# Reshaping a helical minibinder against a C-type lectin domain-containing protein

## The starting interface

The target is a C-type lectin domain-containing protein from the elegans subgroup, and the sequence shown may be only one domain of it.

Target sequence: MDAEDVERELQDTSNPFLTKILQLQKNNEKRISRLETQVKAQEALIIGMSGIPFRRSNQHYSEYFQKETRKFEQIGARRFYISDKHFPDSLPVAEGICRQMGGSLVAIKDQDELDAINAKVNNNTRFWLGINDRKNNGTYVSQATGKVAPFLKWRSGEPNNKGGDEHCVELLDGEMNDVPCSMHLFTICQEGNGV

Starting binder: SLEEIIEQMADVVRELIDEVDEEDDEVSIDEAIDIGIEAISAVVDENGLPEEIVEEAEEATREYVEESPDITARDVLSFVLWAFINAVE

Folding the sequences together gives this model.
């Protein structure tokens, strides 16, 4: 009995054993696919290493690293990457973007830095900040370091935890506001783990 | 121009996200990767861009997925757009 036959019977009956068998088969198929991908990735790495001359390998790595570093720009005393074009992203995507750049979502250090960042962005543009109070309501910590956020500048009346589920933080027009972590906002990455 | 190509890719990704959001069955992460990379390949081919852009964007996307728990197909497609932009700029 193949997976299609089992799935068809599940739709026709409420047999709990067939349901569990189908789920185990699907889980095993996913595990096999992941292993195959891992093996292919390992094979590609081995082939690439054996065929790369030492000098050429170092040159390619240096060019890649310089390309990533070039996209960060100096704003005040630190370097940031601002992604504010096209469309806003969910928090996981914004976090992924920053990781790929070799950075993290921004935790602003002080008022001077906030002013410098705000001078670089357009008005009415909403950005994720890399701080939240998900672990301890009312205590905002940097996602990158786990330490208490070094600087907060709340909009008047904030944080208000409207609806009881606003544990993430946005930057809008030089002020901070607590927002649902399910929103889609633009991205500012600090270089490295920041403060 | 490069801006027009990026907007073309952004439009494609928006359409793909709309299709994923309307799908009755859940689109898997692997399916989202495949669809997104095919979209990059199509845009690269249509505009005569280097194939290395597809390879770079695919590598970044697969790394993102591997490192990111609890993501959706929509998240993957959004990241694919960024990976393309990062590769061409």
């Amino acid at each position: 009995m193949d997976a299609e036959d089992v799935e068809r019977e599940l739709q026709d009956t409420s047999n709990p054993f067939l349901t569990k068998i189908l789920q185990l088969q699907k889980n095993n198929e996913k595990r096999i696919s992941r292993l195959e991908t891992q093996v292919k990735a390992q094979e590609a790495l081995i082939i690439g290493m054996s065929g790369i001359p030492f000098r050429r390998s170092n040159q390619h790595y240096s060019e890649y690293f310089q390309k990533e570093t070039r996209k960060f720009e100096q704003i005040g005393a630190r370097r940031f990457y601002i992604s504010d074009k096209h469309f806003p992203d969910s928090l996981p995507v914004a976090e992924g973007i920053c990781r790929q750049m070799g950075g993290s979502l921004v935790a602003i250090k002080d008022q001077d830095e906030l002013d410098a960042i705000n001078a670089k962005v357009n008005n009415n543009t909403r950005f994720w900040l890399g701080i939240n109070d998900r672990k301890n309501n009312g205590t905002y910590v940097s996602q990158a370091t786990g330490k208490v956020a070094p600087f907060l500048k709340w909009r008047s009346g904030e944080p208000n935890n409207k609806g009881g589920d606003e544990h993430c933080v946005e930057l809008l027009d030089g002020e901070m506001n607590d927002v649902p972590c399910s929103m889609h906002l633009f991205t500012i990455c600090q270089e490295g783990n920041g403060v | 121009s490069l801006e027009e190509i990026i907007e073309q890719m952004a439009d494609v990704v928006r359409e793909l996200i709309d299709e994923v959001d309307e799908e009755d069955d859940e689109v898997s992460i692997d399916e989202a990767i495949d669809i997104g990379i095919e979209a990059i390949s199509a845009v690269v081919d249509e505009n005569g861009l280097p194939e290395e852009i597809v390879e770079e964007a695919e590598e970044a996307t697969r790394e993102y997925v591997e490192e990111s728990p609890d993501i959706t197909a929509r998240d993957v497609l959004s990241f694919v757009l960024w990976a393309f932009i990062n590769a061409v700029e």

All structures here are computed rather than measured, so read every effect on binding as a prediction.

The binder has 89 residues. Its first helix lies against a target loop carrying His86 and Phe87. Its third and fourth helices bring Tyr64, Phe79 and Trp82 onto a target helix spanning Pro92 to Met101. Nearby, binder Glu56 and Glu67 form salt bridges with target Lys67 and Arg99, respectively.

Each design is made from the best design so far and compared with it. Changes always refer to binder residues.

## The first and second helices

Arg14Asp is predicted to make the binder bind worse. In the first helix, Arg14 lies against target Phe87 and hydrogen bonds to the backbone of target His86. The short, acidic aspartate keeps neither contact. The binder shifts and its Val13 and Ile17 also leave Phe87, suggesting that arginine's reach helps seat this helix. The change is dropped.

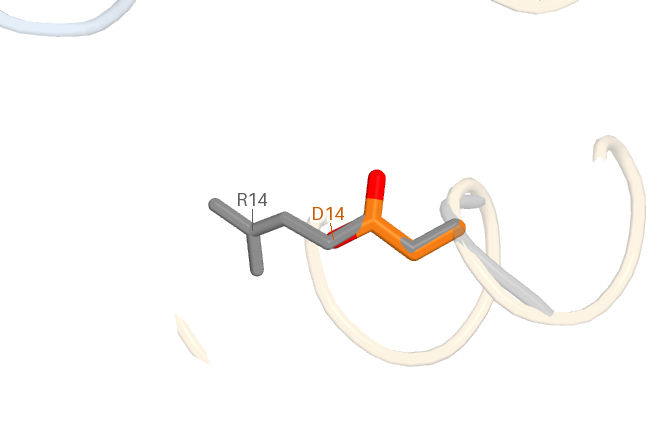
Arg14Asp, with the old side chain in gray and the new in orange; target residues, blue in these close-ups, are too distant to appear. Here and below, any dashes link polar atoms that lie close in one sampled model; only those that persist from model to model count as bonds in the text.

Predicted affinity after Ile35Met/Glu38Asp is improved. Neither second-helix position touches the target consistently, before or after. The binder moves somewhat and its Arg74 no longer packs against target His184, but the contacts do not explain the gain, and neither change can be credited alone. Both are carried forward.

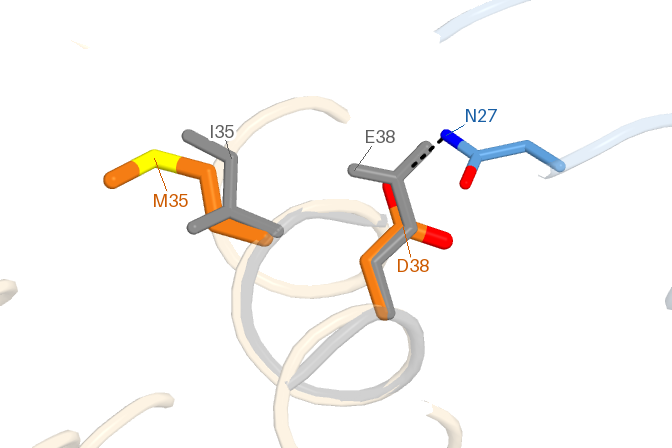
Ile35Met/Glu38Asp, shown with target Asn27.

## The fourth helix

The Leu81Phe variant is expected to bind far less strongly. Leu81 rests on target Phe87, while phenylalanine reaches both Phe87 and His86, with the binder in a different pose. The rigid ring may be too bulky for the original arrangement, so touching more of the target need not help. Leucine stays.

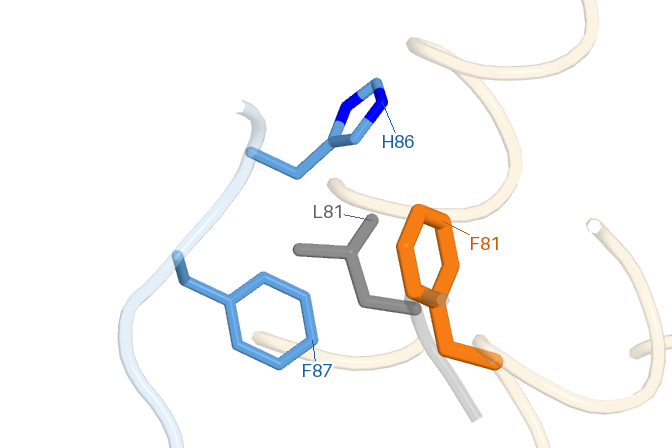
Leu81Phe beside target His86 and Phe87.

Phe79Leu makes the modelled binding far worse. The ring of Phe79 spans target Val93, Gly96, Ile97 and Gln100, whereas leucine reaches only Val93 and Gly96. As the binder shifts, it gains contacts elsewhere but loses the hydrogen bonds from its Ala60 backbone to target Gln100 and from its Ser68 to target Arg99. Glycine has no side chain, so it plausibly leaves a shallow hollow that a broad ring fills better. Phenylalanine stays.

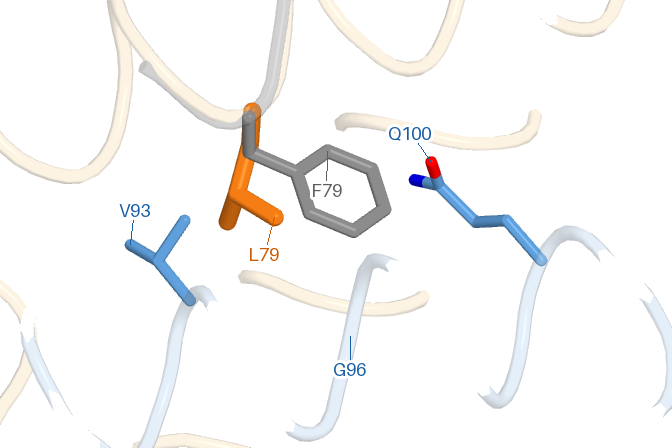
Phe79Leu with target Val93, Gly96 and Gln100.

## Around the target's His86 loop and neighboring helix

Computed affinity after Ile6His is improved. Ile6, in the first helix, packs against target His86, while histidine only grazes it in a shifted pose. A more polar side chain may suit this edge of the interface, although the contacts offer no clear explanation. His6 joins the best design so far.

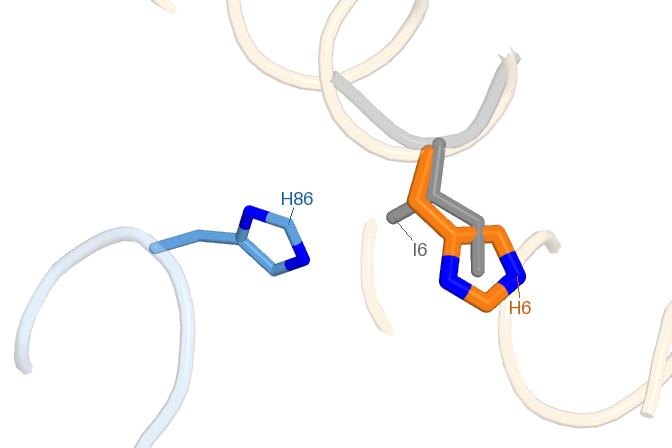
Ile6His near target His86.

The Ile17Val/Arg74Glu variant is predicted to bind less strongly. Shortening Ile17 to valine removes its packing on target Phe87. In the fourth helix, position 74 only brushes target His184 with either charge. The lost hydrophobic contact is a plausible cause, but the charge reversal could also contribute. Neither change is kept.

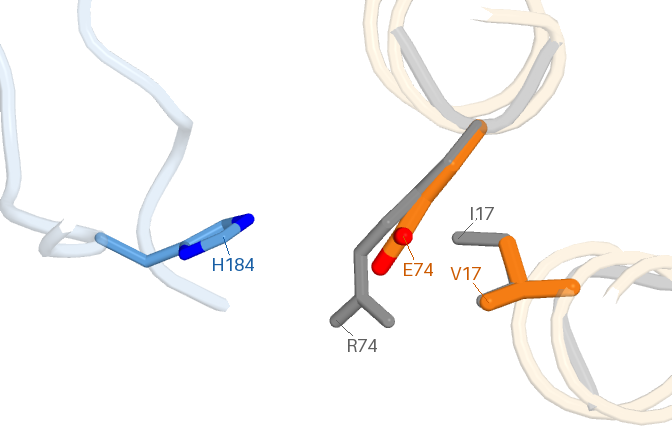
Ile17Val/Arg74Glu, with target His184.

Val54Thr/Phe79Leu leaves the binder with far worse predicted binding. Position 54, in the third helix, has no stable target contact as either residue. Leu79 now only skims target Val93 and Gln100, and the hydrogen bonds from binder Ala60 and Ser68 disappear again. Since Phe79Leu alone causes a similarly large drop, the missing ring is the likely cause. Both changes are discarded.

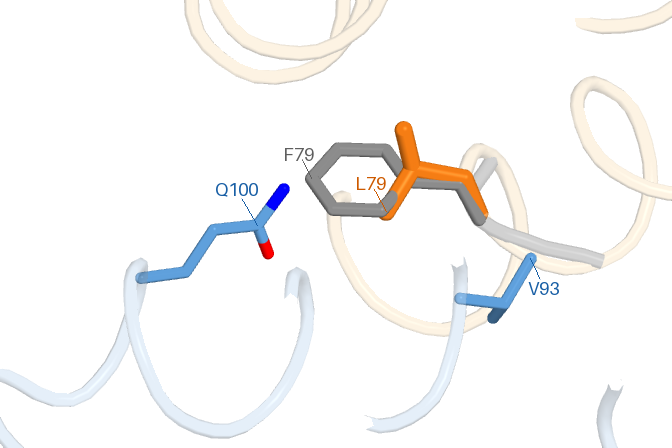
The Phe79Leu change in this pair, with target Val93 and Gln100.

## The margins of the interface

Modelled affinity after Glu7Arg/Ala87Ile is reduced. Glu7 lightly touches target His86 at this stage, and arginine loses that contact. At the end of the fourth helix, the backbone of Ala87 hydrogen bonds to target Lys67, whereas the bulkier isoleucine merely brushes target Tyr64. The binder's third helix gains packing on target Tyr64 and Phe65, but its Phe79 slips off target Val93. Either change could be responsible, and both are dropped.

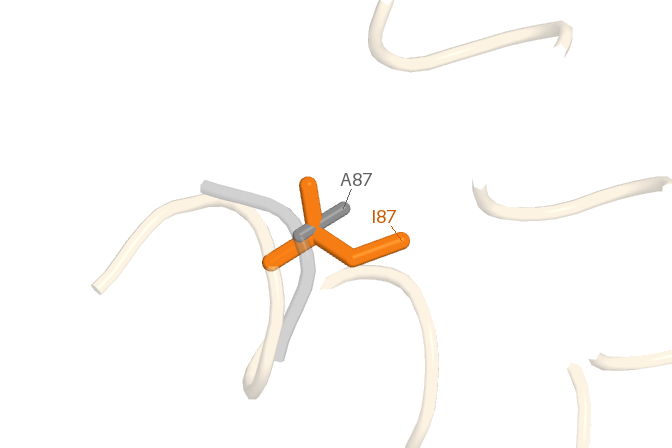
Ala87Ile, with no target residue near enough to draw.

The Arg74Leu variant is expected to bind less strongly. Arginine's faint contact with target His184 disappears, and the binder adopts a different pose. So small a contact hardly explains the result, and arginine may instead matter indirectly to how the binder sits. Arg74 stays.

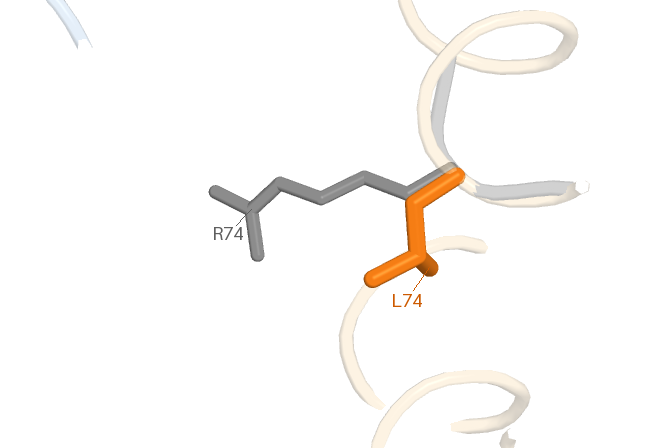
Arg74Leu, with no target residue in drawing range.

## The third helix

Glu51Ser makes little difference to predicted binding. Neither side chain has a lasting target contact, which fits a position with little role in recognition. A shift in pose separates binder Phe79 from target Val93 and loosens binder Asn86 against target Lys71, without a clear penalty. The change is not adopted.

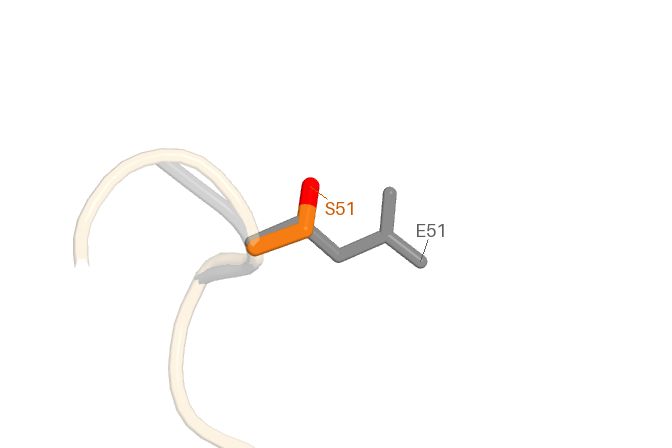
Glu51Ser, with no target residue close enough to show.

Predicted affinity after Tyr64Phe is improved. Both rings pack on target Pro92, Val93 and Gly96. The tyrosine hydroxyl hydrogen bonds to the Pro92 backbone in the starting design, but no longer does so by this stage. Removing it may therefore spare the cost of burying an unpaired polar group on a nonpolar patch.

The binder also shifts. Its Glu63 replaces the Ala60 backbone as a hydrogen-bond partner for target Gln100, and its Asn86 gains a hydrogen bond to target Glu68. Phe64 is carried forward.

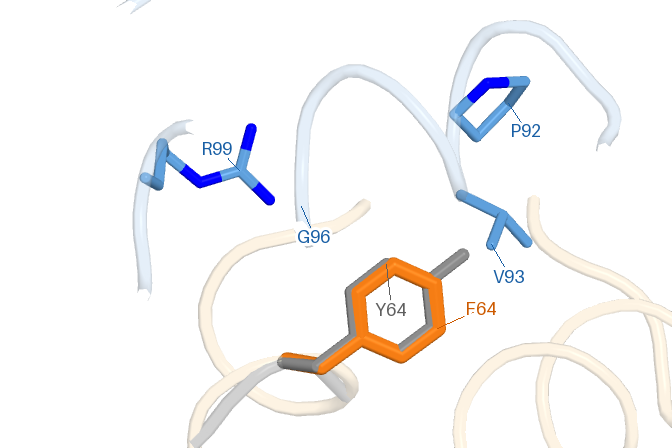
Tyr64Phe with target Pro92, Val93, Gly96 and Arg99.

The Glu56Gln variant is predicted to bind about as strongly. Glu56 forms a salt bridge with target Lys67 but also lies near the like charge of target Glu68. Neutral glutamine gives up both interactions and just grazes target Tyr64, so the lost attraction and relieved repulsion may roughly cancel. Glu56 is retained.

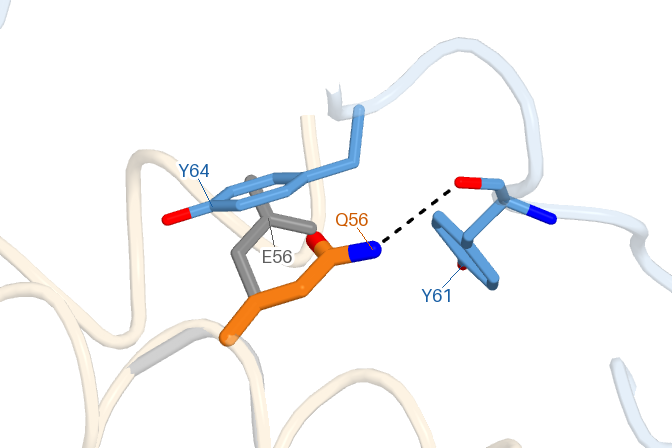
Glu56Gln with target Tyr61 and Tyr64.

## The loop-facing surface and polar rim

Leu81Phe, now in the binder carrying His6 and Phe64, makes computed binding worse. Here leucine already touches target His86 and Phe87, so the ring finds no new partner. Binder Glu89 gains a salt bridge to target Lys71, but binder Ile17 leaves target Phe87 and binder Phe79 leaves target Ile97. As before, the added bulk seems to disturb how the binder sits. Leucine stays.

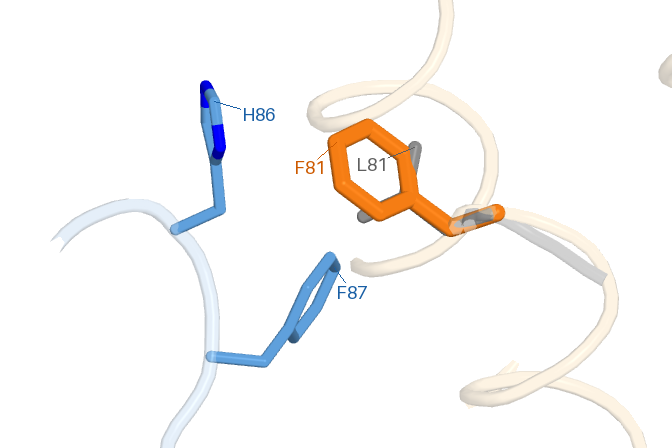
Leu81Phe in the Phe64 background, with target His86 and Phe87.

Expected affinity after Glu59Ala is essentially unchanged. This third-helix glutamate has no consistent target partner, and alanine makes only glancing contact with target Gln38. The charge appears dispensable, but removing it brings no clear gain, so the change is not kept.

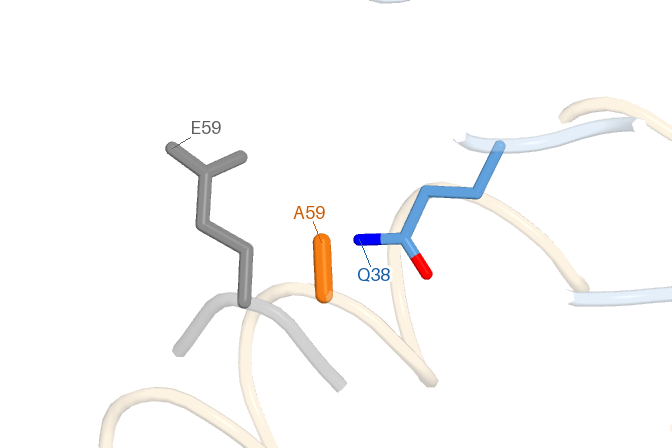
Glu59Ala near target Gln38.

The Glu7Asp variant binds about as strongly in the prediction. In the best design so far, Glu7 hydrogen bonds to target His86, which the shorter aspartate hardly reaches. That bond comes and goes between designs, suggesting it contributes little. Glu7 remains.

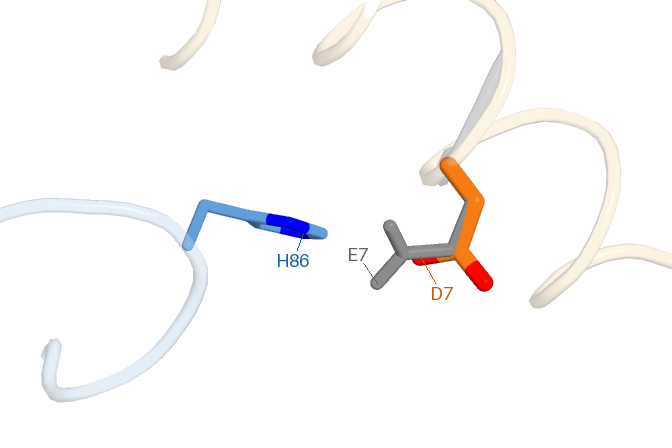
Glu7Asp beside target His86.

Ser78Ala leaves modelled binding much the same. In the fourth helix, serine packs on target Val93, while alanine touches both Val93 and Phe87. The backbone hydrogen bond from binder Ala60 to target Gln100 also returns. Either small side chain seems to fit, with no evident need for the hydroxyl. Ser78 is retained.

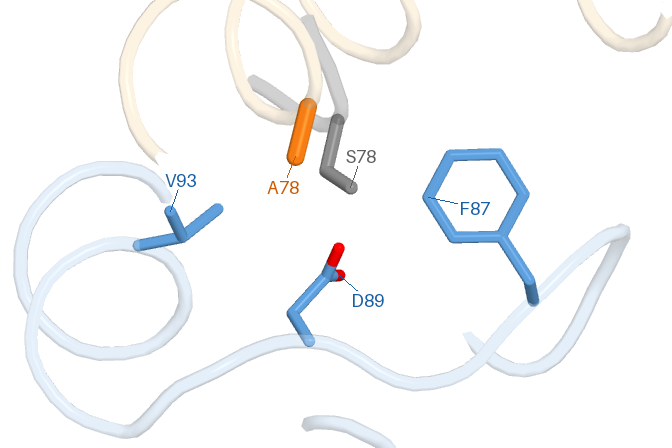
Ser78Ala with target Phe87, Asp89 and Val93.

Predicted affinity after Glu56Gln/Glu59Ala is about the same. Gln56 again gives up the salt bridge to target Lys67, and only brushes target Tyr64 and Glu68. Ala59, replacing a glutamate with no steady partner, now packs on target Phe65. Changes that are neutral separately stay neutral together, and the pair is not adopted.

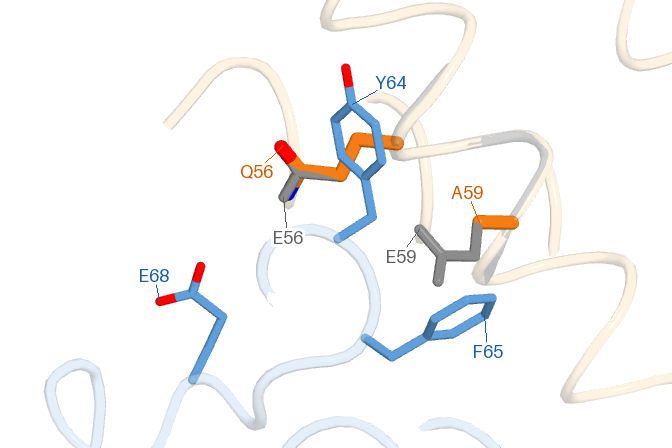
Glu56Gln/Glu59Ala with target Tyr64, Phe65 and Glu68.

## What the target favors

The best design overall carries Ile6His/Ile35Met/Glu38Asp/Tyr64Phe. It is predicted to bind far better than the starting design, with a confidently modelled interface.

Final binder: SLEEIHEQMADVVRELIDEVDEEDDEVSIDEAIDMGIDAISAVVDENGLPEEIVEEAEEATREFVEESPDITARDVLSFVLWAFINAVE

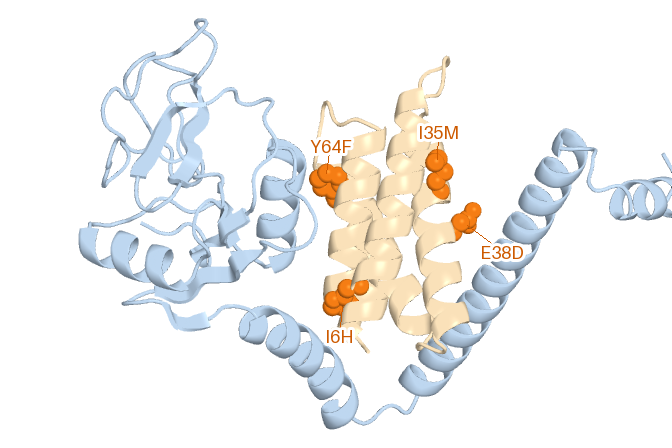
The final complex, with the target in pale blue, the binder in pale orange and the changed side chains as orange spheres.

In this model the binder's second helix also engages the target. Binder Asp34 and Asp45 form salt bridges with target Arg31 and Lys30, respectively. Binder Ser41 hydrogen bonds to target Arg34, and binder Asp38 rests against target Asn27. These contacts cannot be traced to any single change.

The predictions favor aromatic rings against the target helix from Pro92 to Met101: phenylalanine over leucine at binder position 79, and over tyrosine at 64. Binder Trp82, never varied, covers the same helix and hydrogen bonds to target Tyr81.

At the target's His86 and Phe87 loop, they favor the long Arg14 and the aliphatic Leu81 on the binder. Ile17 probably helps too, though it is never changed alone. At the edges, histidine is preferred at binder position 6 and arginine at 74, for reasons the contacts leave unclear. Binder position 78 accepts serine or alanine, and the acidic residues at 7, 51, 56 and 59 tolerate shorter or neutral replacements without clear benefit.

Above all, the predictions argue against shrinking Phe79, enlarging Leu81 to a ring, or replacing Arg14 with a short acidic side chain.